Designing a nanobody against a DUF3052 domain-containing protein

The target is a DUF3052 domain-containing protein from Vulcanimicrobiota bacterium: MKRGFRVAVIGGPRDFRRVLGALPSSARLTSRLTTAMAMIIAFAPRASALERSFARWKRALAMNGSLWICWPKRTSANASDIDENAVRRCALAHGLVDVKVCAIDATWSGLKCVYRLADRT

The starting nanobody, numbered sequentially along its chain, is: QVQLQESGGGLVQPGGSLRLSCAASGSISSILLMGWYRQVPGKERELVATILFDDTTYFADSARGRFTISRGNAKNTVYLQMNNLKPEDTAVYYCWSARLFGPGPNTWGQGTQVTVSS

This is the structural model for those sequences.
Amino acid sequence: MKRGFRVAVIGGPRDFRRVLGALPSSARLTSRLTTAMAMIIAFAPRASALERSFARWKRALAMNGSLWICWPKRTSANASDIDENAVRRCALAHGLVDVKVCAIDATWSGLKCVYRLADRT
Amino acid sequence: QVQLQESGGGLVQPGGSLRLSCAASGSISSILLMGWYRQVPGKERELVATILFDDTTYFADSARGRFTISRGNAKNTVYLQMNNLKPEDTAVYYCWSARLFGPGPNTWGQGTQVTVSS
Repeated sequence: MKRGFRVAVIGGPRDFRRVLGALPSSARLTSRLTTAMAMIIAFAPRASALERSFARWKRALAMNGSLWICWPKRTSANASDIDENAVRRCALAHGLVDVKVCAIDATWSGLKCVYRLADRT
Repeated sequence: QVQLQESGGGLVQPGGSLRLSCAASGSISSILLMGWYRQVPGKERELVATILFDDTTYFADSARGRFTISRGNAKNTVYLQMNNLKPEDTAVYYCWSARLFGPGPNTWGQGTQVTVSS
């Protein structure tokens, strides 16, 4: 069993705790940040939520890990003052780089952020 | 709701190979991950392999190096290629998925028997 592989889902839908509760004991999904996370999927409904939380997400991320930041699509009922450019600017300002953008589902878009190669020692 | 259908189980000799398939249908747009668990009678289900929505993969130590997990062209089917099978790989293999949103956030398949014996 690989000990370092864990995925955190932060600020996600309320039902996600039920997903975690139904998983076998060997599952690698959590709603809590620990250290050296292999992947963090973080939901930011507004720019203020992103700005408040980004440093904590980065600190929890393994050097070879991925931080997926999710924001509401412009076309969703939850649309707000956050968009792809705001997320990218925040990530770059905190020393991460974006590598991929995609739709997560009908409501959410996501940007994959990683440590710069030079920063990984 | 997501429904999962497994196929590909069977009887195989030690050293042989099998390819399991799992097709997801229904409300599949927010599937976070799909993967495989296995269960030997009298034991808990154990994780074998996982593939995430961005194609990141994970393998349990017992599977690493012998098994691979991949996704089909339609992205709603995953495969478990099992090579160099051993008697201890004998188990019921379950496809499993988790999604971020909607009712029924996780789903198990019905299971497919893999038996490795001479």

All structures and binding effects here are computed estimates that await experimental confirmation.

Should F53P be considered a gain-of-binding variant? No, it is predicted to lose binding badly. In the binder's CDR2 loop, Phe53 rests against target Trp68 and Ile104, whereas the proline variant has no reliable placement on the target. Proline removes the aromatic ring and constrains the backbone, and either could be responsible.

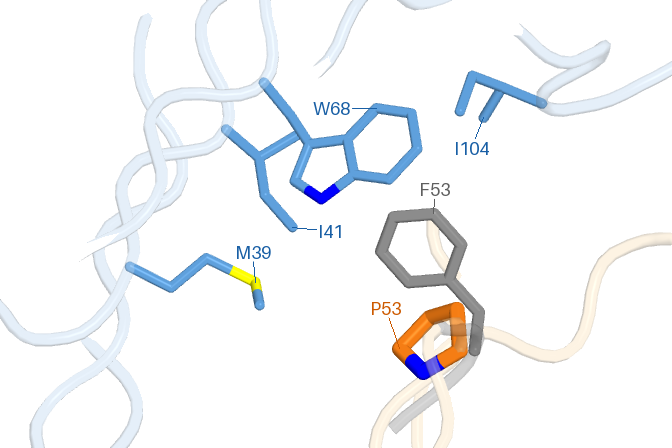
F53P is laid onto the earlier design's pose, with the old side chain gray, the new one orange, and target Met39, Ile41, Trp68 and Ile104 blue. The close-ups each come from a single predicted structure, whose polar contacts are dashed; the text goes by what most predictions agree on, which may be fewer bonds.

Does Y58R gain or lose affinity compared with the running best, still the starting design? It loses a great deal of predicted affinity. Binder Tyr58, in CDR2, lies against target Phe5, and with arginine the complex becomes uncertain. A flexible, charged side chain seems a poor substitute in this pairing of rings.

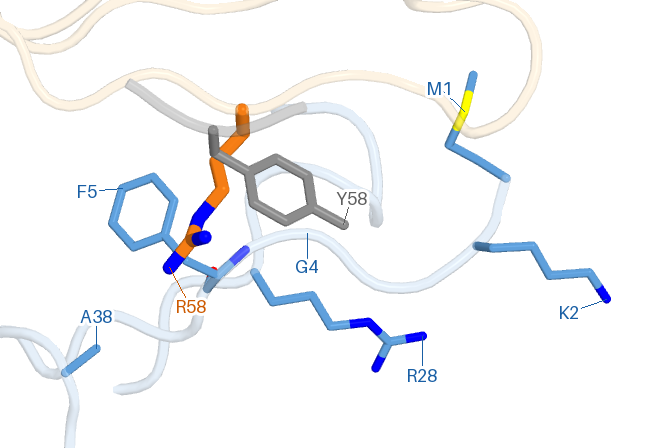
Y58R is shown with target residues including Lys2, Phe5 and Arg28.

Would S29L tighten or loosen the grip on the target? It is expected to loosen it. Binder Ser29, in CDR1, only grazes target Ile104, yet leucine leaves the binding arrangement in doubt. So faint a contact does not explain the loss.

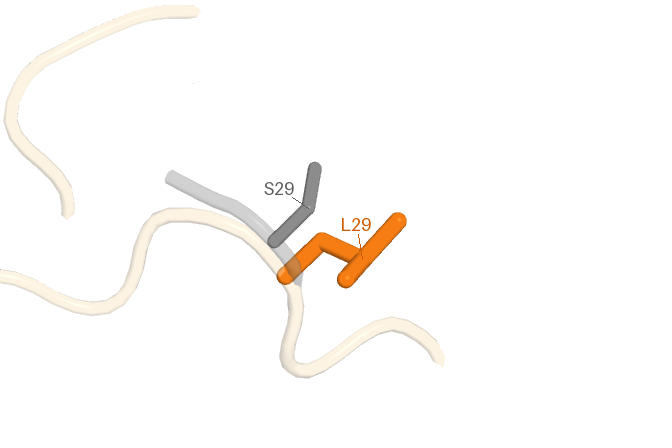
S29L is shown with no target residue close enough to be drawn.

Assuming T56E were built, would it beat the running best? Probably not; it is predicted to fall far short. Binder Thr56, in CDR2, brushes target Phe5 and Met39, and the glutamate variant finds no convincing fit. Placing a longer, charged side chain beside these nonpolar residues may be costly.

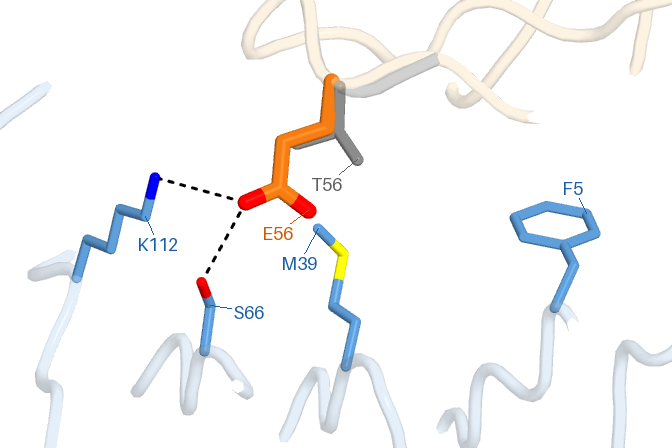
T56E is shown with target Phe5, Met39, Ser66 and Lys112.

True or false: P105M would outperform the running best. False, the two roughly tie in predicted binding. Binder Pro105, in CDR3, touches target Val19. Methionine keeps that contact and reaches target Asp15 and Phe16, while binder Tyr58 picks up target Gly4. The extra contacts bring no clear benefit, perhaps because proline's rigidity is lost, and proline stays.

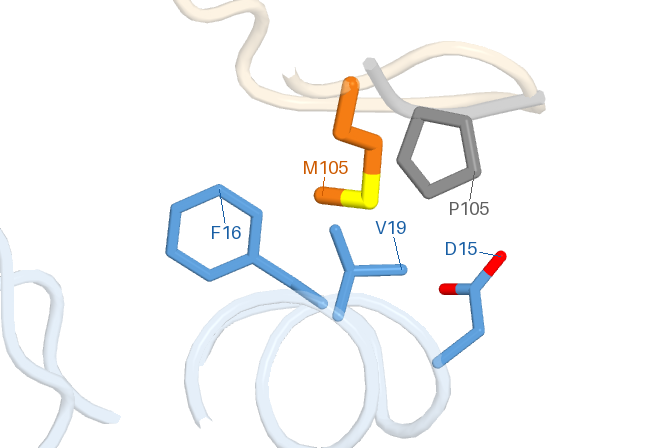
P105M is shown with target Asp15, Phe16 and Val19.

Does S30G strengthen binding? Yes, predicted binding improves, and this variant becomes the running best. Binder residue 30, in CDR1, skims target Ile104 and Asp105 both before and after, so the contacts offer no explanation. Glycine may let the loop adopt a more comfortable backbone shape.

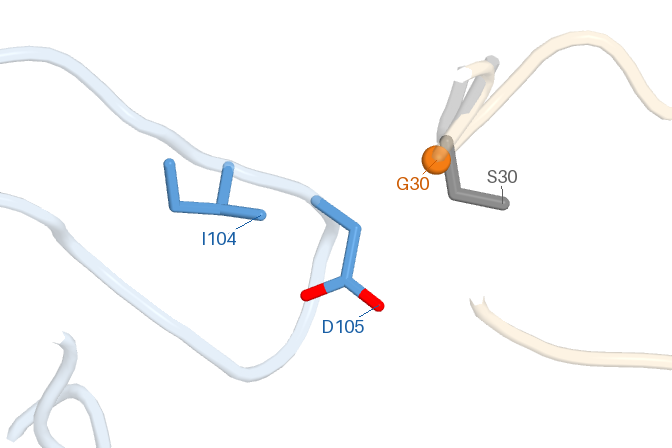
S30G is shown with target Ile104 and Asp105.

Should L33R, added on top of S30G, count as a gain of binding? No, the computed loss is large. Binder Leu33, in CDR1, meets target Leu29, and the arginine variant cannot be placed with confidence. A charge probably disrupts the water-excluding contact between the leucines.

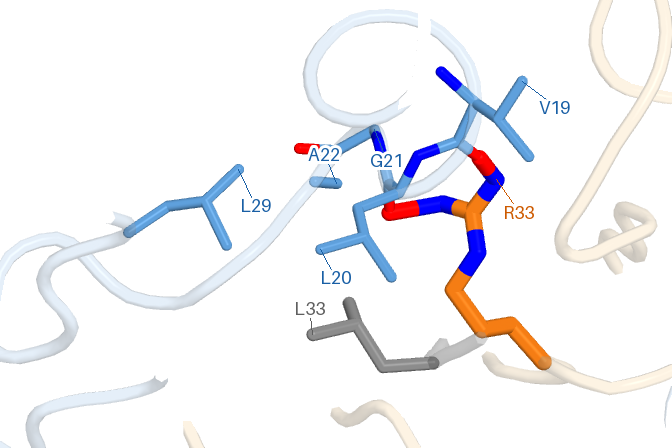
L33R is shown with target residues including Val19, Leu20 and Leu29.

Does P105I gain or lose affinity? It loses predicted affinity. In the running best, binder Pro105 contacts target Arg18 and Val19, but isoleucine retains only Val19. Since methionine is tolerated in the earlier design, proline itself seems dispensable, and the trouble may be isoleucine's branching next to the backbone.

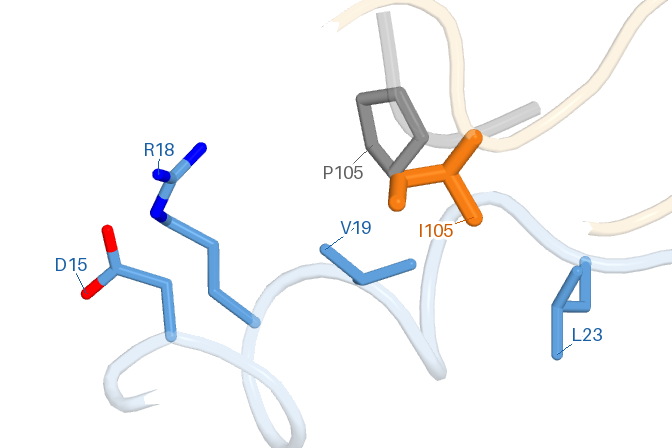
P105I is shown with target Asp15, Arg18, Val19 and Leu23.

Would D54M tighten or loosen the grip? It loosens the modelled grip sharply. Binder Asp54, in CDR2, lies against target Trp68, hydrogen-bonds to it and forms a salt bridge with target Lys112. Methionine leaves no dependable binding arrangement, probably because it cannot replace those polar interactions.

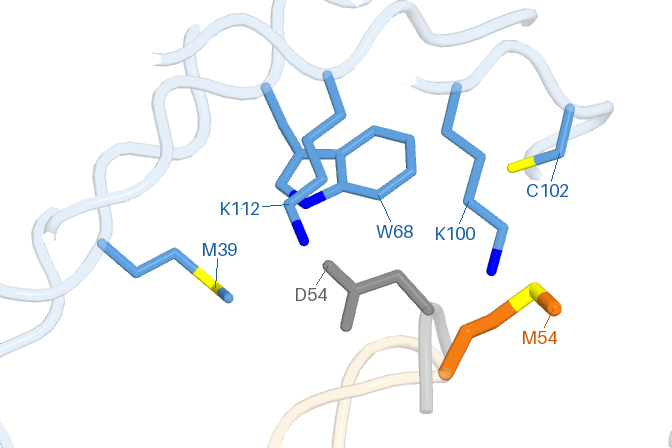
D54M is shown with target residues including Trp68, Lys100 and Lys112.

If G102F were built, would it beat the running best? Probably not; its predicted binding is much weaker. Binder Gly102, in CDR3, has no consistent target contact, yet phenylalanine makes the whole complex uncertain. Lost contacts cannot explain this, but the loop may need glycine's flexibility or lack room for a ring.

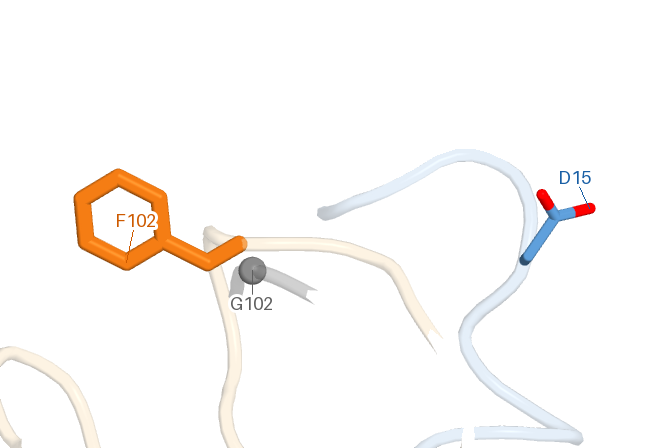
G102F is shown with target Asp15.

True or false: Y58H would outperform the running best. False, it is expected to underperform. Histidine at binder position 58 still touches target Phe5, as tyrosine does. Taken with the arginine result, this suggests that tyrosine's larger ring makes the better packing partner.

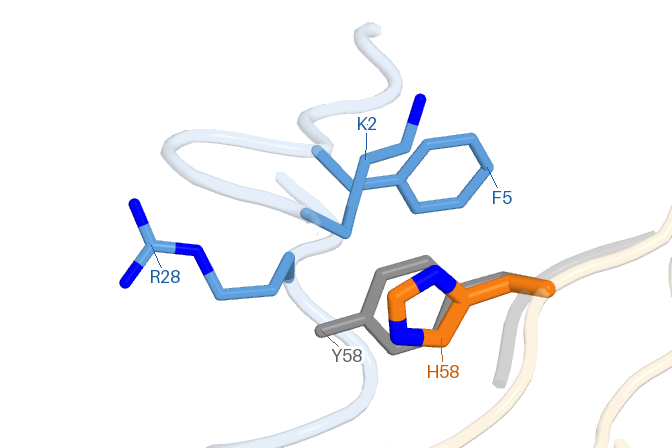
Y58H is shown with target Lys2, Phe5 and Arg28.

Does L100R strengthen binding? No, computed binding gets far weaker. Binder Leu100, in CDR3, nestles against target Val9 and Phe16, while the arginine variant has no trustworthy fit. This hydrophobic patch probably offers little compensation for burying a charge.

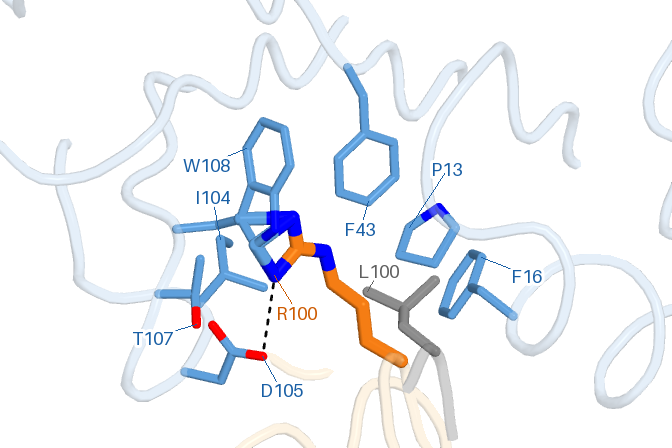
L100R is shown with target residues including Phe16, Phe43 and Trp108.

Is A98V a gain-of-binding variant? Yes, it is predicted to gain binding, and it joins S30G in the running best. Binder Ala98, in CDR3, makes no lasting contact, but valine reaches target Leu23. Binder Trp96 loses its contact with that leucine, while binder Leu52 and Thr56 gain packing against target Val7 and Met39, respectively. The slightly larger nonpolar side chain plausibly fills a gap.

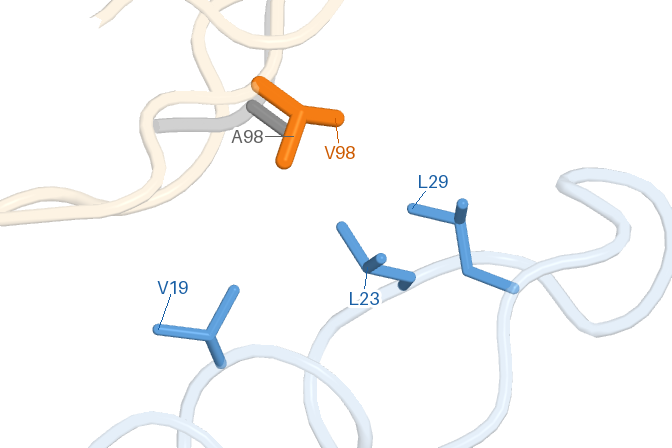
A98V is shown with target Val19, Leu23 and Leu29.

Does F101V gain or lose affinity? It gains predicted affinity and is carried forward with S30G and A98V. Binder Phe101, in CDR3, contacts target Pro13, Phe43, Asp105 and Trp108, and valine keeps them all while adding target Ile104. Binder Gly30 now forms a backbone-to-backbone hydrogen bond with that isoleucine. Binder Trp96 regains target Leu23 and binder Val98 reaches target Leu29, although binder Phe53 and Leu100 lose target Ile41 and Phe16, respectively. The smaller side chain may let the loops settle into a better overall fit.

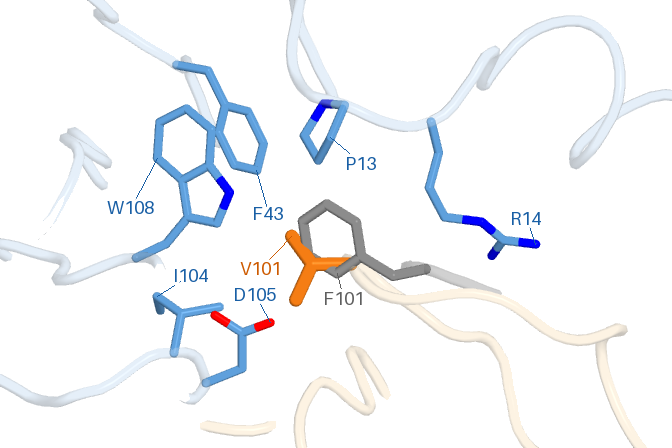
F101V is shown with target Pro13, Arg14, Phe43, Ile104, Asp105 and Trp108.

Would L32I tighten or loosen the grip? It is predicted to loosen it greatly. Binder Leu32, in CDR1, leans on target Leu29, whereas isoleucine meets target Phe16 instead. Binder Phe53 and Pro105 gain target Ile41 and Val19, respectively. However, the binder's Gly30 hydrogen bond disappears, its Leu52 loses target Phe5, and its Thr56 loses target Met39. Merely moving a side-chain branch appears to shift the wider interface.

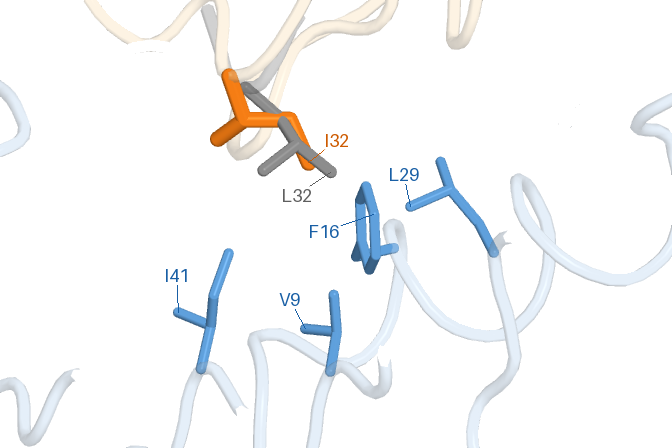
L32I is shown with target Val9, Phe16, Leu29 and Ile41.

Assuming F53M were built, would it beat the running best? Probably not; its expected binding falls short. Methionine keeps binder Phe53's contacts with target Trp68 and Ile104 and adds target Ile41, but binder Thr56 loses target Met39. Together with the proline result, this suggests that a flat aromatic ring suits the site.

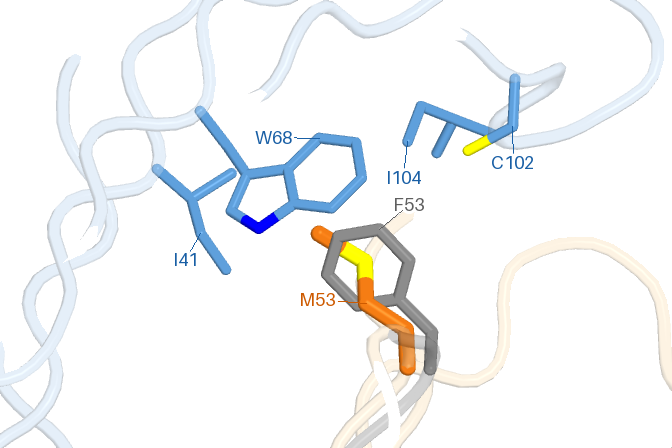
F53M is shown with target Ile41, Trp68, Cys102 and Ile104.

The best design overall carries S30G, A98V and F101V. Its interface is modelled with confidence, and it is predicted to bind far better than the starting nanobody.

Its sequence is: QVQLQESGGGLVQPGGSLRLSCAASGSISGILLMGWYRQVPGKERELVATILFDDTTYFADSARGRFTISRGNAKNTVYLQMNNLKPEDTAVYYCWSVRLVGPGPNTWGQGTQVTVSS

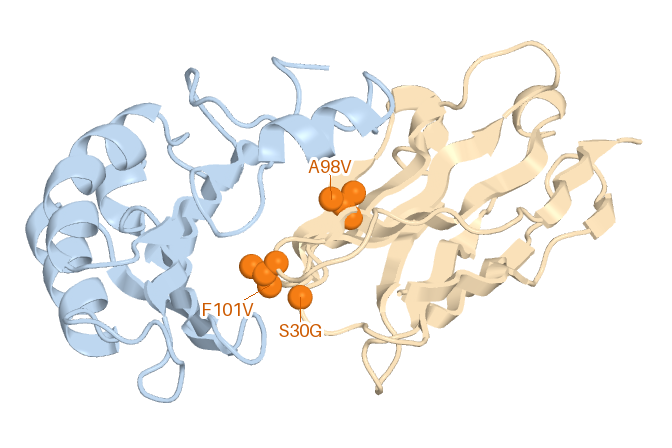
The whole final complex is shown with the target pale blue, the binder pale orange and the side chains that differ from the start as orange spheres.

Against this target, the predictions favor a closely fitted, mostly hydrophobic binding surface. In CDR1, that means binder Leu32 and Leu33 against target Leu29, and glycine at position 30, whose backbone bonds to target Ile104. In CDR2, it means aromatic binder Phe53 against target Trp68 and Ile104, binder Tyr58 against target Phe5, and uncharged binder Leu52 and Thr56 beside target Met39. Binder Asp54 supplies a polar anchor to target Trp68 and Lys112. In CDR3, aliphatic side chains are favored: binder Val98 on target Leu23 and Leu29, binder Leu100 on target Val9, Ile41 and Phe43, and compact binder Val101 by target Pro13, Phe43 and Trp108.

The predictions argue against putting charges at binder positions 33, 56, 58 and 100, removing the charge at 54, adding bulk at 29 or 102, and using isoleucine at 32 or 105. They favor side chains whose shape suits the whole interface over those that simply touch more of the target.